Antibody mutations against a thermonuclease family protein

The target is a thermonuclease family protein from Rhizobiaceae, or possibly one domain of it: MAAEVLRIVDGDTLLVSARPWPQQTVEVFVRLRGIDAPEMKARCRQEREAATAARDRLVRLAGEGTSLLLTNVTGDKYFGRVVADVELPDGSNPAHDLIAAGLALPYDGGRKTSPRCGDAP

The starting antibody Fv, numbered sequentially along each chain: VH: QVQLVQSGAEVKKPGSSVKVSCKASGGSVSQFIIHWVRQAPGQGLEWMGEILSNFGIIDYNQRFKGRVTITADESTSTAYMELSSLRSEDTAVYYCARTVTSEKKKAVDIWGQGTLVTVSS VL: DIVMTQTPLSLSVTPGQPASISCRSSQSLLDFLDIDSLHWYLQKPGQSPQLLIYEASNRASGVPDRFSGSGSGTDFTLKISRVEAEDVGVYYCMQLWSEQRTFGQGTKLEIK

Structure prediction before any mutation:
Amino acid sequence: MAAEVLRIVDGDTLLVSARPWPQQTVEVFVRLRGIDAPEMKARCRQEREAATAARDRLVRLAGEGTSLLLTNVTGDKYFGRVVADVELPDGSNPAHDLIAAGLALPYDGGRKTSPRCGDAP
Amino acid sequence: QVQLVQSGAEVKKPGSSVKVSCKASGGSVSQFIIHWVRQAPGQGLEWMGEILSNFGIIDYNQRFKGRVTITADESTSTAYMELSSLRSEDTAVYYCARTVTSEKKKAVDIWGQGTLVTVSS
Amino acid sequence: DIVMTQTPLSLSVTPGQPASISCRSSQSLLDFLDIDSLHWYLQKPGQSPQLLIYEASNRASGVPDRFSGSGSGTDFTLKISRVEAEDVGVYYCMQLWSEQRTFGQGTKLEIK
Repeated sequence: MAAEVLRIVDGDTLLVSARPWPQQTVEVFVRLRGIDAPEMKARCRQEREAATAARDRLVRLAGEGTSLLLTNVTGDKYFGRVVADVELPDGSNPAHDLIAAGLALPYDGGRKTSPRCGDAP
Repeated sequence: QVQLVQSGAEVKKPGSSVKVSCKASGGSVSQFIIHWVRQAPGQGLEWMGEILSNFGIIDYNQRFKGRVTITADESTSTAYMELSSLRSEDTAVYYCARTVTSEKKKAVDIWGQGTLVTVSS
Repeated sequence: DIVMTQTPLSLSVTPGQPASISCRSSQSLLDFLDIDSLHWYLQKPGQSPQLLIYEASNRASGVPDRFSGSGSGTDFTLKISRVEAEDVGVYYCMQLWSEQRTFGQGTKLEIK
């Protein structure tokens, strides 16, 4: 399914204009499958800085106006968001890039396995 | 302006099925989430399920345990809800309603007129 | 399922007086955007439900400013500053946080 990026929300969530059919568009939030990005509103500065870094990376990869291919689209727990695999115009997967850059953790949909904050404020 | 127009009232025997239609005008049924909600006489509102047809995403209220089938026909801009194995307690008004998936408003905002289904022996 | 509990279930109000309806959810309704996925509806006698307040505090188009919503997380309130005769009906809160959407039981508002 073809889509165009409208906005990057954080390191694992985008707002897109999806085009499932010719002449039809749907605005929807997309969570990148297979990753967990740091929380933008985390209590500690280390995680907030990591969250900003992940988001900024995703902006560089797939900022506003970028064409995407969405595959394996499934519902999400949050209303108005779907989970999908995303392919960039160069054929790469931004979820894999963020993991490889150390900016997101692998995530399979279960409980999150570790906090990113230590005991620091 | 989007309007949702439902099929007319029906009288059914126990054990049969009913299929209620919901036609969208002023927009395509594929451009939003269509919900189905029922209301038994003198009772509150009960969510039955929803369809986001562009992504093939359908969610059901687990209380109906596969008795409900929700579909959409994009060529006619019509959503359908079929309830099988009807019982007298399925006597209710059945509503369709829509949500637009956008950052600005994520609410059920437009409702059909309702379809009375009476199940009597 | 998220349980939505409304209080009171019935309310009788003299015209011109305020009214207040509470909705409590069994868990937080804050979504991934930090928006409360809690909505208020009015069903007037013989009519379909109509949206009053979306996302806890935003009035829907055409809703008079005597209606207001407040609260966050698990506790939400709908207020009518001056009840009018056309406000008669049943008020519902609804959550869209989980895949299993749920309504409160409803609050019947009557004019006394």

All structures and outcomes here are predictions from computed antibody–target complexes, not measurements.

Problem: Heavy-chain Ile57, in CDR-H2, has no assignable contacts because the starting pose is uncertain. What does I57H do?

Solution: The predicted effect is negative, and the start remains the running best. The mutant's pose is also uncertain, so contacts cannot explain this.

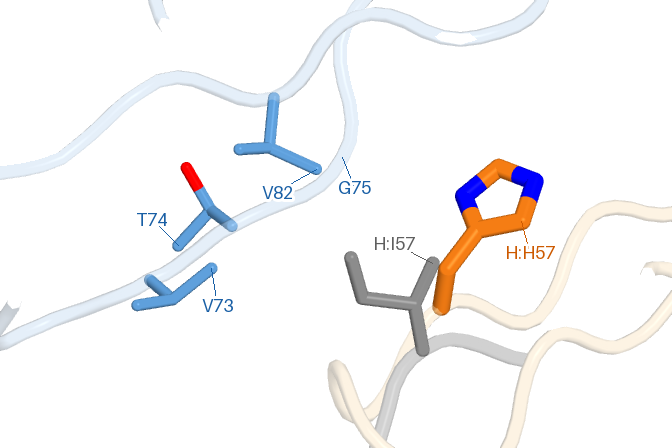
Heavy-chain I57H with target Val73, Thr74, Gly75 and Val82, showing the old side chain in gray, the new in orange and the target in blue. In every panel, a dashed line is a polar contact in that particular model; the text counts only contacts that most of the models share.

Problem: How does heavy-chain I57Y, a larger aromatic replacement for the same isoleucine, fare?

Solution: It is expected to hurt, again without a reliable pose. Ile57 stays, and the position may prefer an aliphatic side chain to a ring.

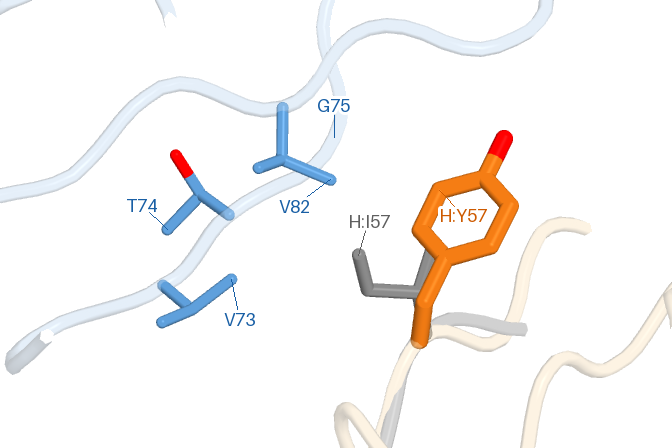
Heavy-chain I57Y with target Val73, Thr74, Gly75 and Val82.

Problem: Light-chain L96I moves a side-chain branch in CDR-L3, where contacts are likewise unknown. Does it matter?

Solution: The prediction is essentially unchanged, and Leu96 stays. The pose remains unresolved, but these similar side chains may be interchangeable.

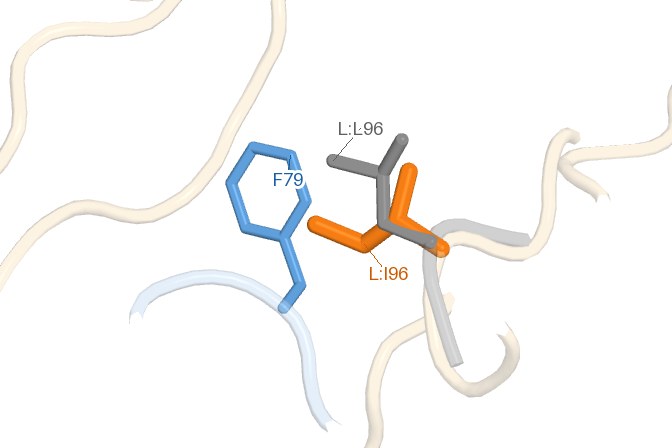
Light-chain L96I with target Phe79.

Problem: Light-chain F32S trades a CDR-L1 ring of undetermined contacts for a small polar group. What follows?

Solution: This is a predicted loss, so Phe32 stays. No dependable pose shows why, though the ring's nonpolar surface may be needed.

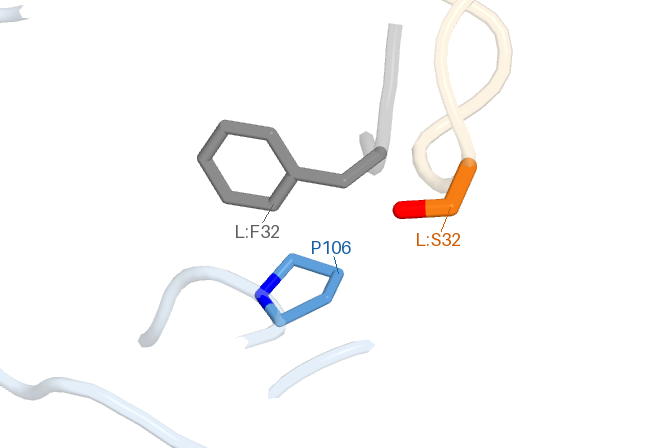
Light-chain F32S with target Pro106, the old binder overlaid on the new pose.

Problem: Light-chain Trp97, in CDR-L3, has no established partners. What happens when W97F makes it smaller?

Solution: The mutant is more likely to bind, by the model, and becomes the running best. It has a well-defined pose, with Phe97 against target Tyr78. Tryptophan may be too bulky here.

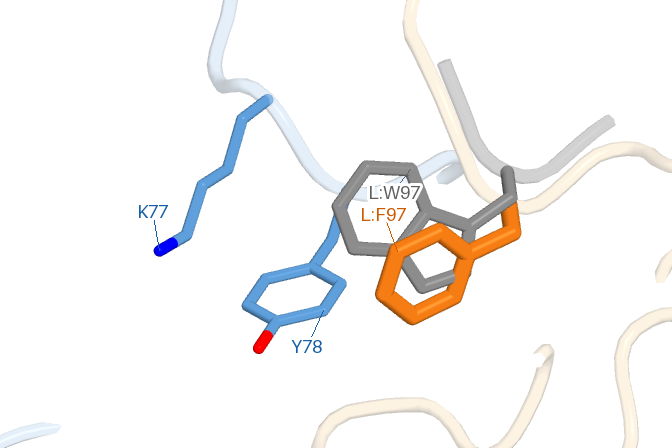
Light-chain W97F with target Lys77 and Tyr78.

Problem: Light-chain F97L removes the ring that now meets target Tyr78. What is the effect?

Solution: The predicted effect is neutral, and Phe97 is retained. Leucine also rests against Tyr78, suggesting that this contact needs no aromatic partner.

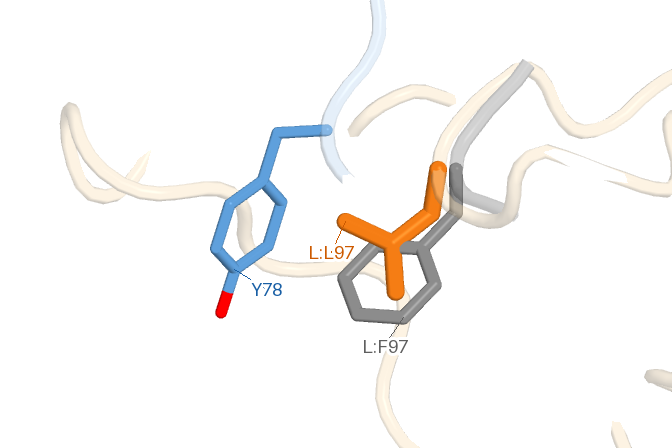
Light-chain F97L with target Tyr78.

Problem: Heavy-chain Ser30, in CDR-H1, hydrogen-bonds to target Gln24. How does S30R compare?

Solution: It is expected to hurt and is dropped. The antibody can no longer be placed reliably, perhaps because long, charged arginine cannot fit where serine makes its bond.

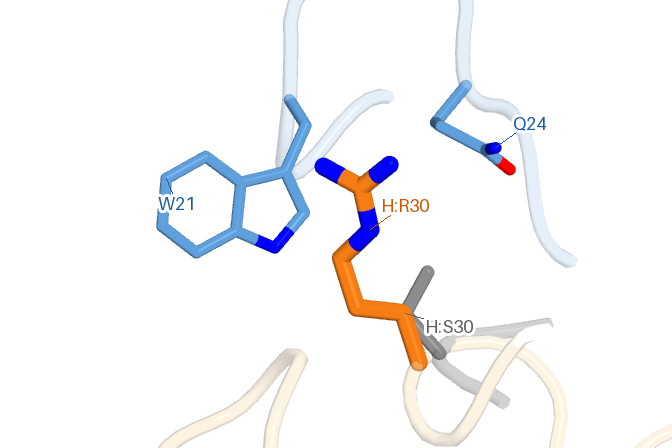
Heavy-chain S30R with target Trp21 and Gln24.

Problem: In the running best, light-chain Phe32 lies against target Thr13, Phe29, Tyr78 and Arg81. What does F32W do?

Solution: The predicted loss is large, and Phe32 stays. The pose becomes uncertain. Since serine also loses, the site may be sized for phenylalanine, with serine underfilling it and tryptophan crowding it.

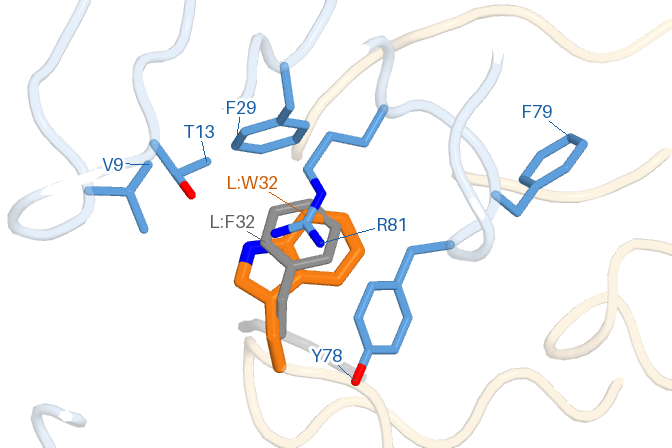
Light-chain F32W with target Thr13, Phe29, Tyr78 and Arg81.

Problem: Heavy-chain Asn54, in CDR-H2, touches target Pro20 and hydrogen-bonds to target Trp21. What comes of making it nonpolar with N54I?

Solution: A large predicted gain makes this the running best. Ile54 contacts target Met1, Pro20 and Val26, while heavy-chain Phe55 now reaches target Val82. Covering this hydrophobic patch probably outweighs the lost hydrogen bond.

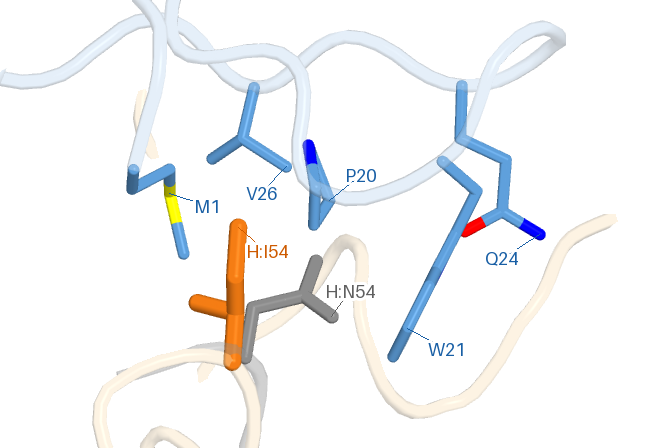
Heavy-chain N54I with target Met1, Pro20, Trp21 and Val26.

Problem: Light-chain Phe97 still rests on target Tyr78. What if F97S shrinks it?

Solution: Little change is predicted, so Phe97 is kept. Serine only grazes target Lys77 and Tyr78, and heavy-chain Ser30 gains contact with target Trp21. The earlier gain at position 97 therefore seems to come mainly from removing tryptophan.

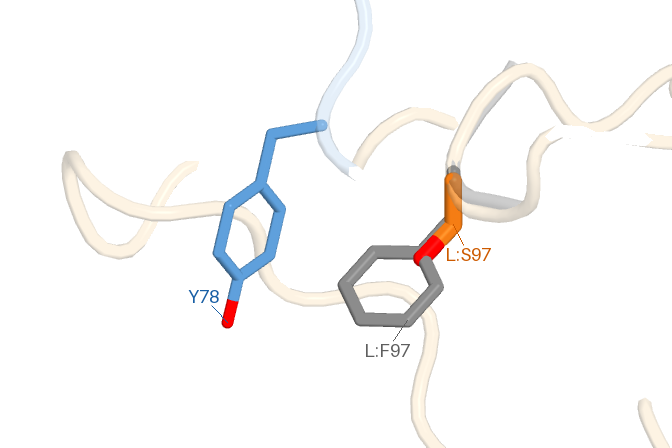
Light-chain F97S with target Tyr78.

Problem: Heavy-chain Thr99, in CDR-H3, touches target Phe79. How does adding a ring with T99F work out?

Solution: The mutant is far less likely to bind, by the model, and is discarded. Phe99 meets target Phe79 and Gly80, and heavy-chain Glu50 also reaches Phe79. However, heavy-chain Glu103 and Lys106 lose contact with target Phe29 and Phe79, respectively. The added bulk may displace CDR-H3.

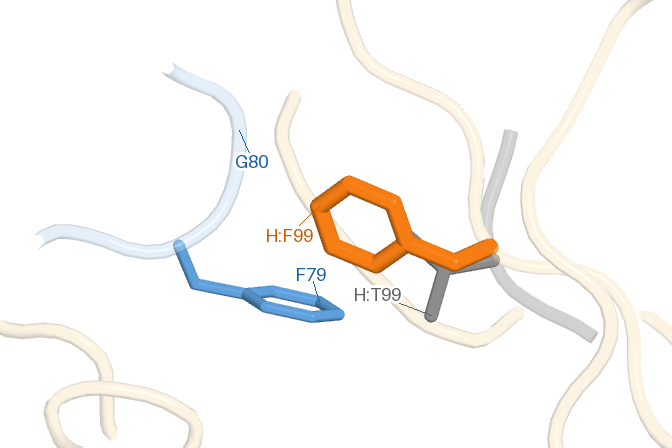
Heavy-chain T99F with target Phe79 and Gly80.

Problem: Light-chain Asp31, in CDR-L1, sits against target Tyr78. What happens when D31N removes its charge?

Solution: The predicted effect is negative, so Asp31 stays. Asparagine still touches Tyr78. Heavy-chain Thr101 gains contact with target Val26 but loses its hydrogen bond to the backbone of target Glu27, while the backbone of heavy-chain Glu103 gains one to Glu27. The charge may matter, but these mixed changes give no clear explanation.

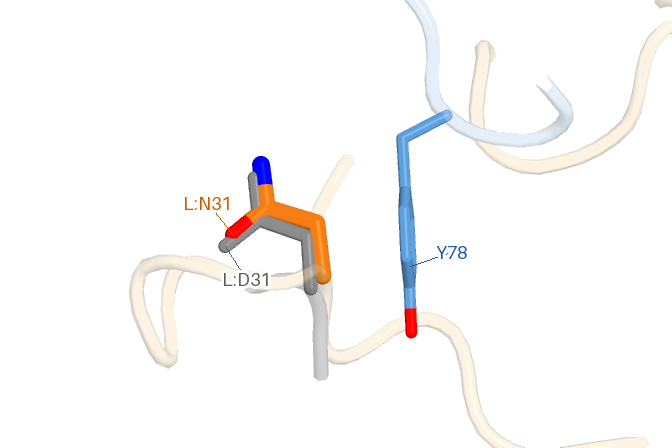
Light-chain D31N with target Tyr78.

Problem: Heavy-chain Glu103, in CDR-H3, forms a salt bridge with target Arg7 and touches target Leu15 and Phe29. What does E103Y bring?

Solution: It brings a predicted loss and is not kept. Tyrosine contacts target Leu15, Glu27 and Phe29, but the salt bridge is gone. Heavy-chain Thr101 adds contact with target Val26 and now bonds to the Glu27 backbone through its own backbone. The extra packing apparently cannot replace the charge pair.

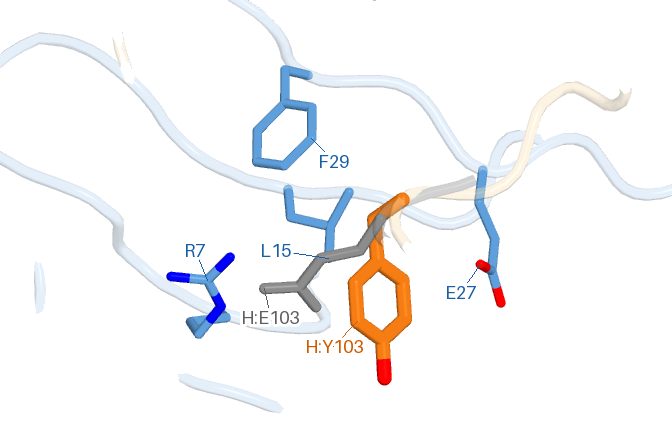
Heavy-chain E103Y with target Arg7, Leu15, Glu27 and Phe29.

Problem: Heavy-chain Leu52, in CDR-H2, lightly brushes target Val82. How does L52F fare?

Solution: The mutation is expected to help and joins the running best. Phe52 lies against target Val26, Val28 and Val82, and the backbone of heavy-chain Glu103 gains a hydrogen bond to target Glu27. The ring probably fills hydrophobic space that leucine leaves open.

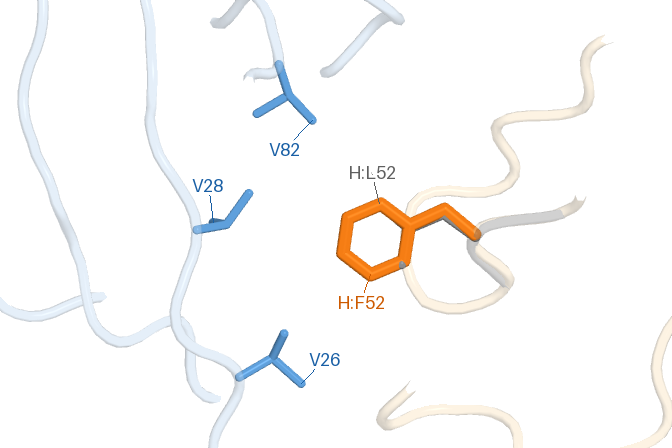
Heavy-chain L52F with target Val26, Val28 and Val82.

Problem: Heavy-chain Lys106, in CDR-H3, leans on target Phe79. What is the effect of K106R?

Solution: Neither gain nor loss is predicted, and Lys106 stays. Arginine keeps the Phe79 contact, so either long, positive side chain seems to serve.

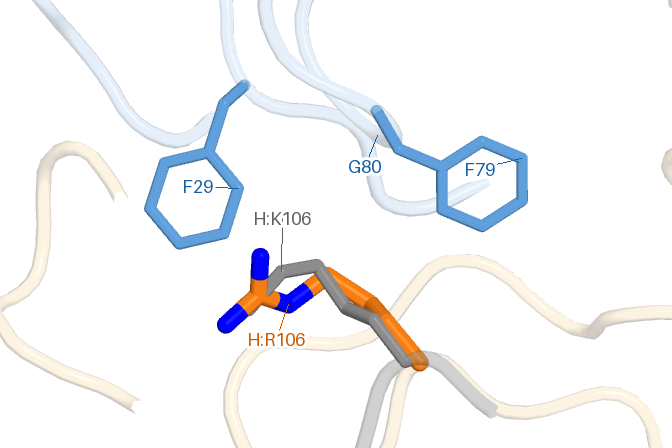
Heavy-chain K106R with target Phe29, Phe79 and Gly80.

The best design overall carries light-chain W97F with heavy-chain N54I and L52F. It has a confidently modelled interface and a large predicted gain over the start.

Its sequence: VH: QVQLVQSGAEVKKPGSSVKVSCKASGGSVSQFIIHWVRQAPGQGLEWMGEIFSIFGIIDYNQRFKGRVTITADESTSTAYMELSSLRSEDTAVYYCARTVTSEKKKAVDIWGQGTLVTVSS VL: DIVMTQTPLSLSVTPGQPASISCRSSQSLLDFLDIDSLHWYLQKPGQSPQLLIYEASNRASGVPDRFSGSGSGTDFTLKISRVEAEDVGVYYCMQLFSEQRTFGQGTKLEIK

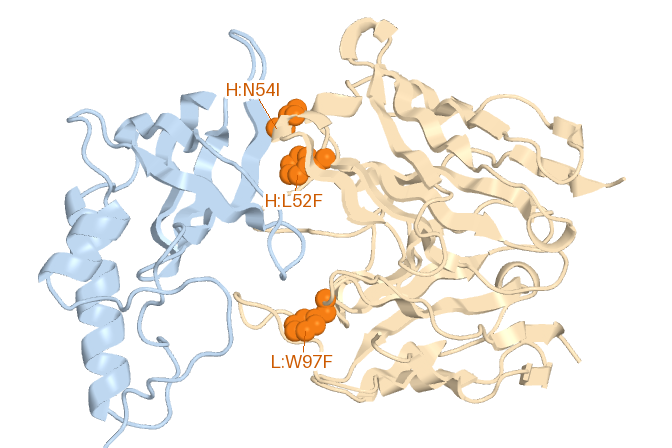
The final complex, with the target pale blue, the binder pale orange and side chains that differ from the start as orange spheres.

The predictions favor a hydrophobic heavy-chain CDR-H2. Its Phe52 covers target Val26, Val28 and Val82, and its Ile54 meets target Pro20, Trp21 and Val26. Heavy-chain Phe55 and Ile57 extend the contact toward target Val73, Thr74 and Gly75.

The target loop bearing Tyr78 and Phe79 appears to need closely matched sizes. Light-chain Phe32 and Asp31 are favored beside Tyr78, as is small heavy-chain Thr99 beside Phe79. Elsewhere, the predictions favor acidic heavy-chain Glu103 opposite target Arg7 and small, polar heavy-chain Ser30 at target Gln24. Light-chain position 97 accepts phenylalanine, leucine or serine, and light-chain 96 and heavy-chain 106 tolerate the conservative swaps tried.

The predictions disfavor tryptophan at light-chain 32 or 97, serine at light-chain 32 and asparagine at light-chain 31. On the heavy chain, they argue against arginine at 30, asparagine at 54, histidine or tyrosine at 57, tyrosine at 103 and especially phenylalanine at 99.